A nanobody against ribosomal protein bS16

Let us begin with an arginine. It sits on a helix of our target, small ribosomal subunit protein bS16 from Marinomonas sp., and offers a partner a positive charge, hydrogen-bond donors and a long flank to lean on.

Here is the target: MVTIRLSRGGSKKRPFYHLNVADSRRARDGRYIERLGFFNPVARGQEERLRIDLDRVNHWVSQGAQLSDRAAQLVKDASKNA

And here is our starting nanobody: QVQLQESGGGLVQAGGSLRLSCAASGRTDSIALMGWYRQAPGKEREFVATIFIGGFIDYADSVKGRFTISRDNAKNTVYLQMNSLKPEDTAVYYCAATDDAEAIQYHDGIKYMQYWGQGTQVTVSS

A model of the two together, with the target as the first chain:
């Protein structure tokens, strides 16, 4: 099963999250099929907080990919800013 | 191992406020998510609020606008500010934590919680 979900990067005090398309069997080890964007919860000043390629999200969803709860929230947020 | 200790519960009149604290000790450097759950008599434990290190915050619909979760990362302490309390908020409130980053994928995260406190009673009288 293919899912759209977050993976954690960054450091303990400066987390950074990637939004990825992943096979559910490999999702927990950080392997991914395609990187769709990012969320930087500690963005400062002019740093971009959220960027998601919505066209690619829509493509994968049309192919049956499922969004995790968190990914769906971020996609919704990015759609409002598009 | 991580130990969680809740404090701040008590008896309060409807409309009142309480602030709960949950102090984490032990091997806290890998904690990814902390939160609050509650259990009223005869009911299952239910989600109240969670805070992910790095700022994702989720609330149960029943407490949105009334409760605020916050975290002091330096102290490994999470707080729950409870305002406009109602009798239906009466429950034992449990602090929970996990180091499983998979919890971030989910709204309430309860299935991933590894560490639980002993609970603090909150009683709201009408």
């Amino acid at each position: 099963m293919v899912t759209i979900r977050l993976s954690r990067g960054g450091s303990k005090k400066r987390p950074f999250y990637h939004l990825n398309v992943a096979d559910s069997r490999r999702a927990r080890d950080g392997r991914y099929i395609e990187r769709l964007g990012f969320f930087n919860p500690v963005a400062r000043g002019q740093e971009e907080r959220l960027r998601i390629d919505l066209d690619r999200v829509n493509h994968w969803v049309s192919q049956g990919a499922q969004l995790s709860d968190r990914a769906a929230q971020l996609v919704k947020d990015a759609s409002k800013n598009a | 191992q991580v130990q969680l200790q809740e404090s701040g519960g008590g008896l309060v009149q409807a409309g009142g406020s309480l602030r709960l604290s949950c102090a984490a000790s032990g091997r806290t450097d890998s904690i990814a998510l902390m939160g609050w759950y509650r259990q009223a008599p005869g009911k299952e434990r239910e989600f109240v609020a969670t805070i992910f290190i790095g700022g994702f915050i989720d609330y149960a619909d029943s407490v949105k606008g009334r409760f605020t979760i916050s975290r002091d990362n330096a102290k490994n302490t999470v707080y729950l500010q409870m305002n406009s309390l109602k009798p239906e908020d009466t429950a034992v409130y449990y602090c929970a934590a996990t180091d499983d980053a998979e919890a971030i994928q989910y709204h309430d995260g309860i299935k991933y919680m590894q560490y639980w406190g002993q609970g603090t009673q909150v009683t709201v009288s009408s």

Structures and binding outcomes alike are computed, not measured in a laboratory. Numbering runs sequentially along each chain, without an antibody scheme.

Our arginine is target Arg70, and the binder meets it with two loops, CDR2 and CDR3, while CDR1 reaches target Lys12. We compare each variant with the baseline, the best design so far.

1. We start in the binder's CDR2, with threonine in place of Ile57, which has no lasting contact with the target. This substitution yields a binder predicted to be tighter, and it becomes the baseline. The backbone of Thr57 hydrogen-bonds to target Gln73. Binder Phe52 gains target Leu6 and Phe39, and the backbone of binder Ser30 reaches target Arg8, while binder Phe56 leaves Arg70. Since the new bond uses backbone, the smaller, polar side chain may help by letting the loop settle differently.

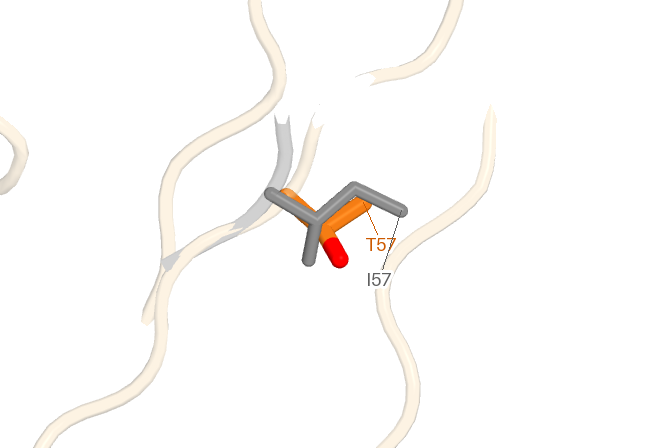
Threonine in place of Ile57, with the old binder laid onto the new pose; old side chains are gray, new ones orange and target residues blue, though none is near enough to draw here. Dashes in these pictures mark polar contacts in a single prediction; only those that persist from model to model count as bonds in the text.

2. In CDR3, we take isoleucine in place of Gln105. This glutamine rests against target Arg5 and Ser68, hydrogen-bonds to Ser68 and the Leu6 backbone, and pairs its own backbone with those of Asp69 and Arg70. The substitution is a large predicted loss for binding. No reliable pose emerges, but we can suppose that a branched hydrocarbon fails to replace the amide's hydrogen bonds.

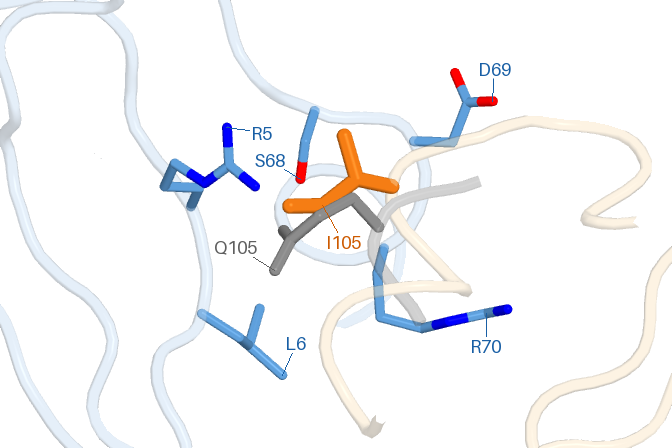
Isoleucine in place of Gln105, laid onto the earlier pose beside target Arg5, Leu6, Ser68, Asp69 and Arg70.

3. Next is proline in place of Gly109, a CDR3 residue with no regular target partner. This variant is expected to be about as able to bind, so the baseline stands. Proline finds no partner either. Elsewhere, binder Ile53 gains target Pro15, and binder Phe56 and Asp58 settle against Arg70, while binder Ser30 and Phe52 give up contacts. Those changes may simply cancel.

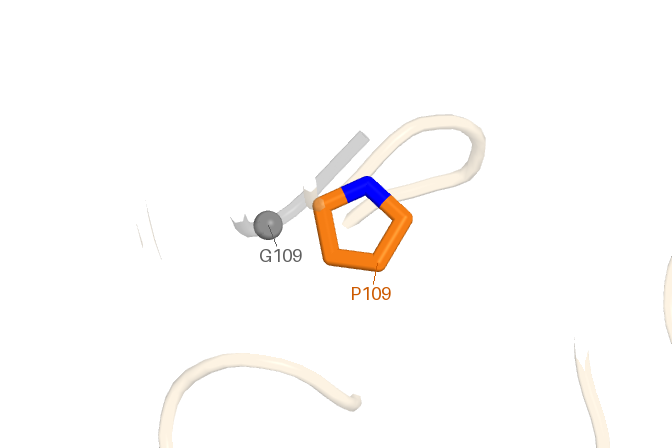
Proline in place of Gly109, with no target residue close enough to draw.

4. Now consider leucine in place of Gln105, the binder residue that links target Arg5 and Leu6 to the stretch from Ser68 to Arg70. With leucine, the binder is modelled to hold the target far less firmly. We get no trustworthy pose. Leucine is close to glutamine in size, which suggests that filling the space is not enough.

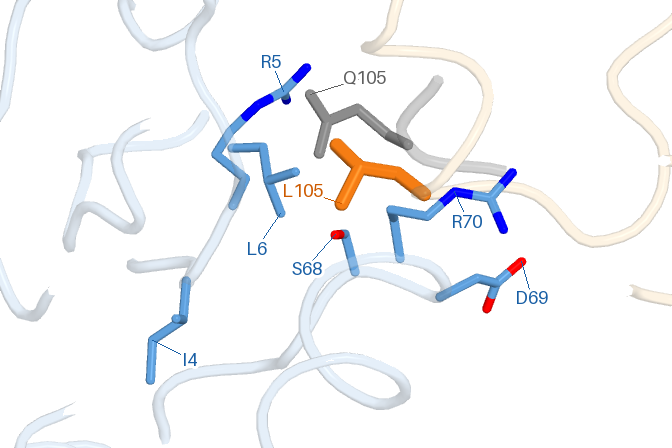
Leucine in place of Gln105, laid onto the earlier pose among target Ile4, Arg5, Leu6, Ser68, Asp69 and Arg70.

5. In CDR1 we have alanine in place of Leu33, which only grazes target Arg70. The computed verdict is beneficial, and Ala33 joins Thr57 in the baseline. Alanine makes no persistent contact itself, but binder Phe56 and Asp58 now lie against Arg70, while binder Ser30 and Phe52 lose contacts. Trimming the leucine may make room around the arginine. Similar shifts came with Pro109 and brought no gain, however, so they cannot be the whole explanation.

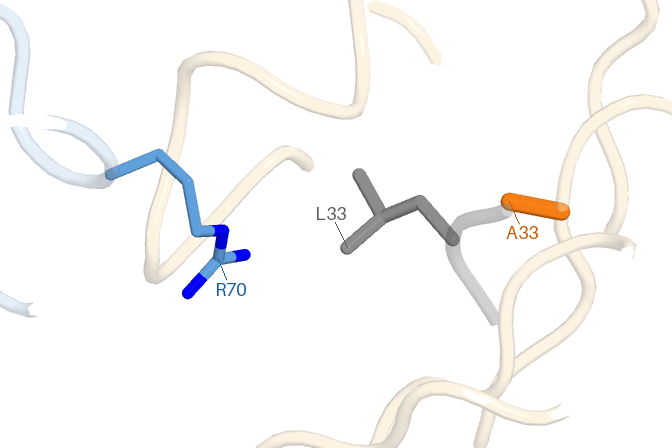
Alanine in place of Leu33, beside target Arg70.

6. Back in CDR2 comes valine in place of Gly54, which brushes target Pro15, Pro41 and Val42. This yields a binder predicted to be about equivalent to the baseline, and glycine stays. Valine nestles against target Pro15, Tyr17 and Pro41, and binder Phe56 gains target Leu74, but binder Asp58 loses its packing with Arg70. The patch seems to accept hydrophobic bulk without rewarding it.

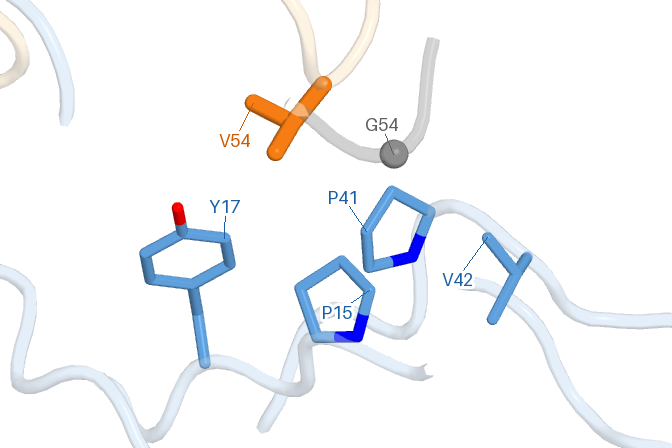
Valine in place of Gly54, with target Pro15, Tyr17, Pro41 and Val42.

7. Take glutamate in place of Asp108, a CDR3 residue without a stable target contact. The substitution is a predicted loss for binding and is set aside. Glutamate has no stable partner either, so the contacts do not explain this result.

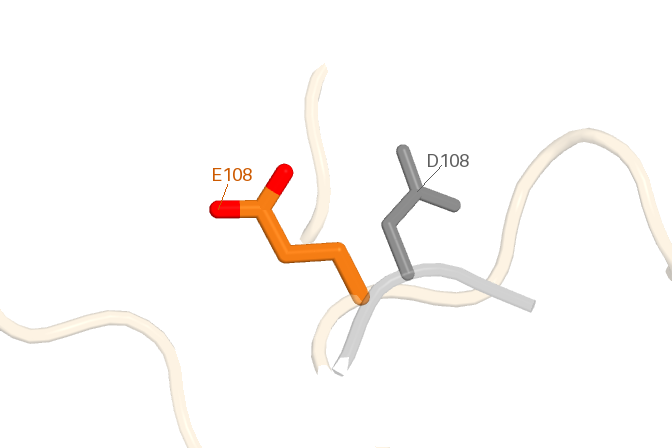
Glutamate in place of Asp108, with no target residue near enough to show.

8. Here is tyrosine in place of the binder's Gln105, whose side chain hydrogen-bonds to target Leu6 and Ser68. This variant is expected to leave the binder far less able to bind. It has no dependable pose. Tyrosine can form hydrogen bonds, but its bulky ring probably cannot put the hydroxyl where the amide sits.

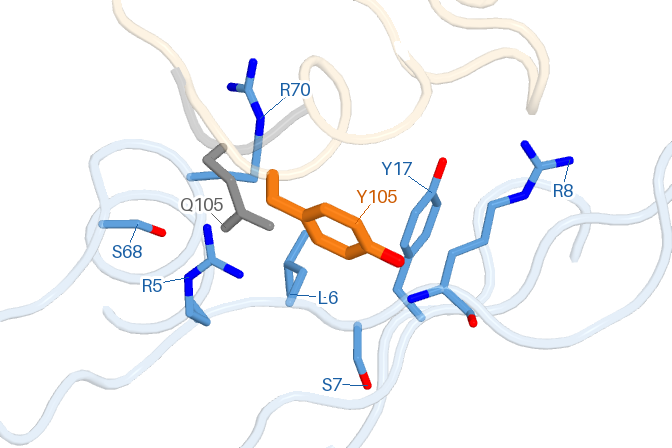
Tyrosine in place of Gln105, laid onto the earlier pose near target residues including Arg5, Leu6, Tyr17, Ser68 and Arg70.

9. What about glutamate in place of Gln105, keeping the shape that lies along target Arg5 and reaches Leu6 and Ser68? The binder is predicted to hold the target far less firmly, with no convincing pose. A backbone carbonyl, such as that of Leu6, needs a hydrogen-bond donor. Glutamine has one and charged glutamate does not, which is a likely reason.

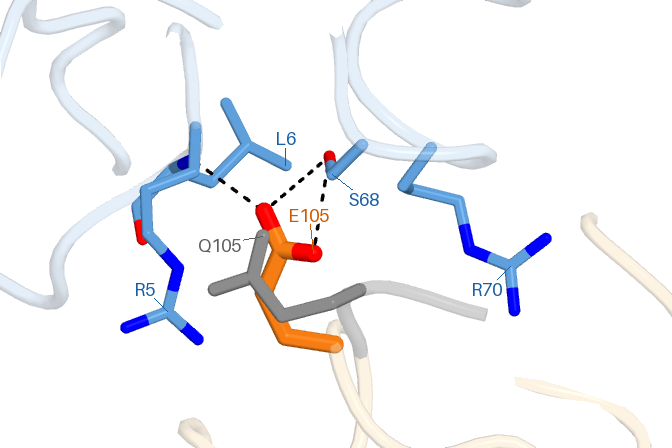
Glutamate in place of Gln105, with target Arg5, Leu6, Ser68 and Arg70.

10. We turn to threonine in place of Asp58, the CDR2 residue that lies against target Arg70 and forms a salt bridge with it. The computed verdict is detrimental, so aspartate stays. Threonine only skims the arginine, and losing the charge pair is the probable cost.

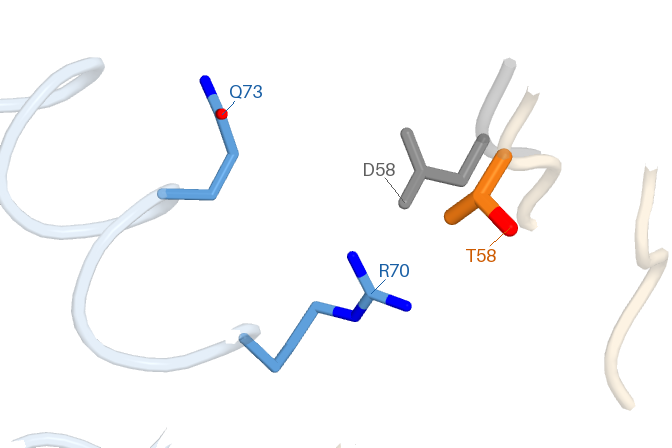
Threonine in place of Asp58, beside target Arg70 and Gln73.

11. In CDR3 we have tyrosine in place of Glu102, which forms a salt bridge with target Arg5. This yields a binder predicted to be looser, and it is not kept. The ring lies against target Ala27 and Arg28. Binder Ile104 and Gln105 gain packing with target Leu6, while Gln105 slips off Arg5. The added packing apparently does not repay the lost salt bridge.

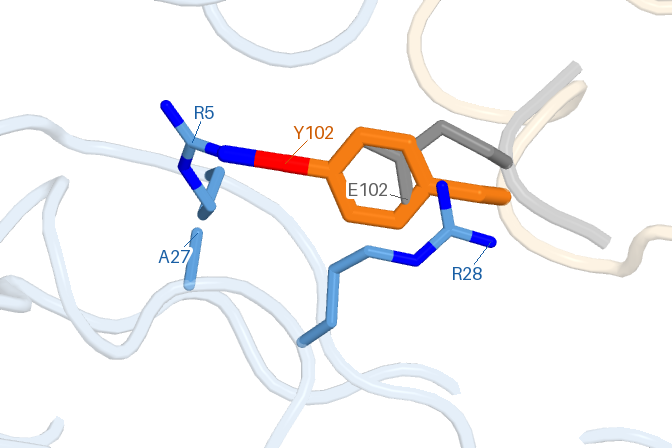
Tyrosine in place of Glu102, with target Arg5, Ala27 and Arg28.

12. Next is leucine in place of Phe56, a CDR2 residue pressed against target Phe39 and Arg70. The substitution is a predicted gain for binding, and Leu56 enters the baseline. Leucine keeps both partners, and over in CDR1, binder Asp29 gains a salt bridge with target Lys12. Perhaps the smaller hydrophobic side chain lets the whole binder seat more comfortably.

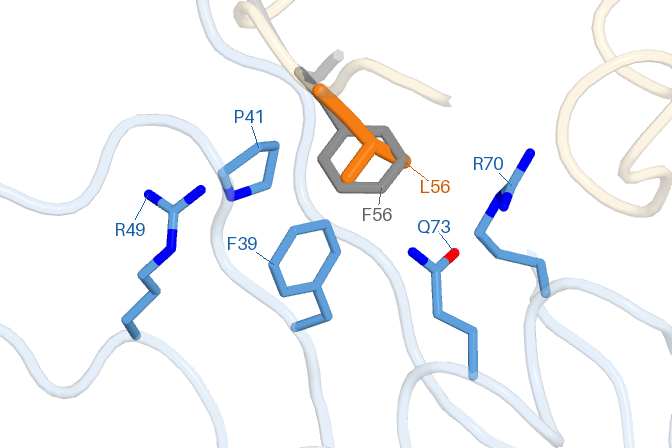
Leucine in place of Phe56, among target Phe39, Pro41, Arg49, Arg70 and Gln73.

13. On this baseline we take leucine in place of Gln105, which now rests on both target Arg5 and Leu6, with its hydrogen bonds intact. The variant is expected to be far less able to bind. The pose shifts, and leucine retains only the packing with Leu6. Binder Phe52 and Ile53 pick up contacts, but the salt bridges to target Lys12 and Arg5 go, as does the bond from binder His107 to target Asp69. The glutamine thus seems to hold the wider interface in register.

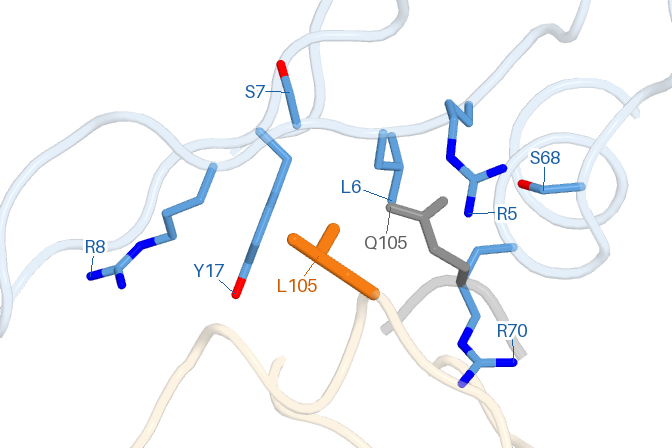
Leucine in place of Gln105, near target residues including Arg5, Leu6, Tyr17, Ser68 and Arg70.

14. Consider glutamate in place of Asp58, the binder's close-packed salt-bridge partner for target Arg70. With it, the binder is modelled to hold the target far less firmly. Yet the salt bridge survives, and glutamate adds a hydrogen bond to target Gln73. The snug packing on Arg70 is gone, as with threonine, so side-chain length may matter alongside charge, though the contacts hardly explain so large a drop.

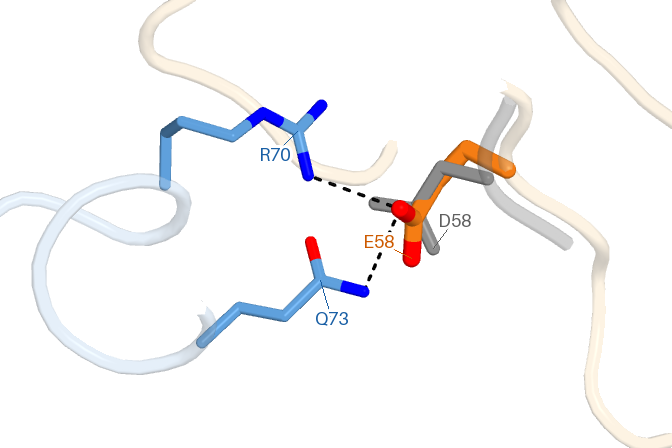
Glutamate in place of Asp58, beside target Arg70 and Gln73.

15. In CDR3 comes serine in place of His107, which leans on target Asp69 and hydrogen-bonds to it through its own backbone. The computed verdict is strongly detrimental. Serine makes only glancing contact with Asp69 and Arg70, and the backbone bond disappears. The histidine ring may be what keeps that backbone in position.

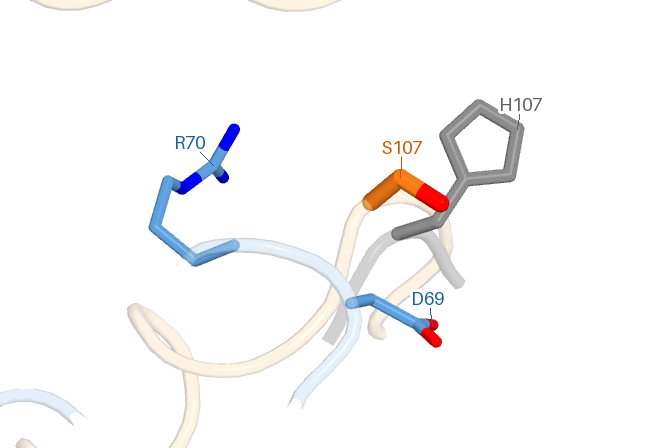
Serine in place of His107, with target Asp69 and Arg70.

16. Now take proline in place of His107, the same binder residue that rests on and bonds to target Asp69. This yields a binder predicted to be far looser, and the baseline stands. Proline sits against Asp69 and Arg70 but has no backbone NH to donate. Binder Tyr106 trades its backbone bond to Arg70 for packing on Asp69, and binder Asp29 loses its salt bridge. As with serine, the missing hydrogen bond to Asp69 is a plausible cause.

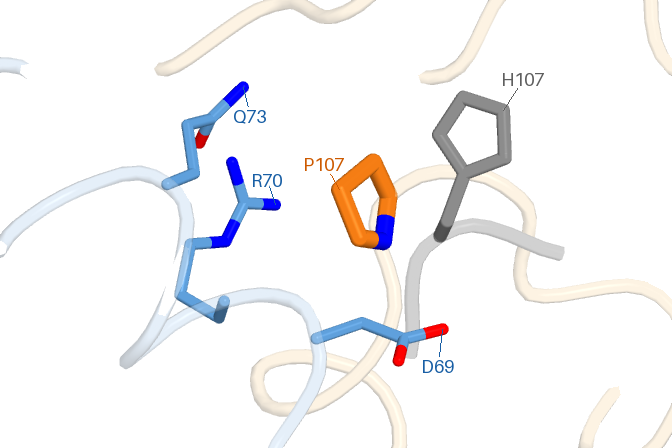
Proline in place of His107, with target Asp69, Arg70 and Gln73.

The best design of the series carries alanine in place of Leu33, leucine in place of Phe56 and threonine in place of Ile57. It ranks far above the start in predicted binding, and its interface is modelled with confidence.

Here is its sequence: QVQLQESGGGLVQAGGSLRLSCAASGRTDSIAAMGWYRQAPGKEREFVATIFIGGLTDYADSVKGRFTISRDNAKNTVYLQMNSLKPEDTAVYYCAATDDAEAIQYHDGIKYMQYWGQGTQVTVSS

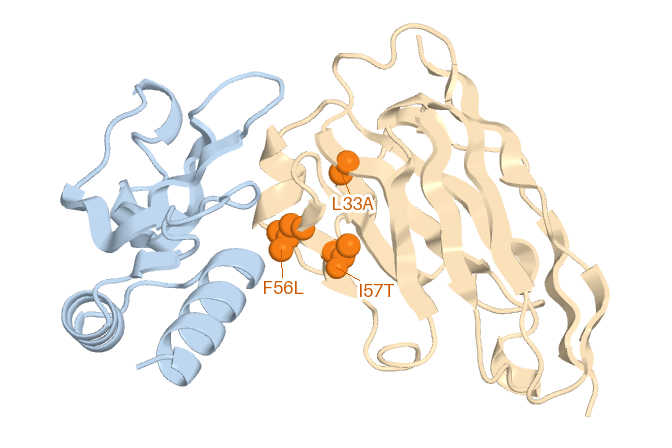
The whole final complex, with the target pale blue, the binder pale orange and the side chains that differ from the start as orange spheres.

So what does this target want? The predictions favor, above all, glutamine at binder position 105, where an amide can bridge target Leu6 and Ser68. They favor histidine at 107 against target Asp69, the short acid aspartate at 58 against target Arg70, and glutamate at 102 facing target Arg5. Binder Ile104 covers target Tyr17, its backbone and that of Tyr106 bond to Arg70, and binder Asp29 pairs with target Lys12, although no variant tests these positions.

Around that core, the predictions prefer modest side chains on the binder: leucine at 56 against target Phe39 and Arg70, threonine at 57 and alanine at 33. They are indifferent to valine at 54 and proline at 109. They advise against trading the core's hydrogen bonds or salt bridges for hydrophobic packing, and against lengthening the aspartates at 58 and 108, even when the charge stays the same.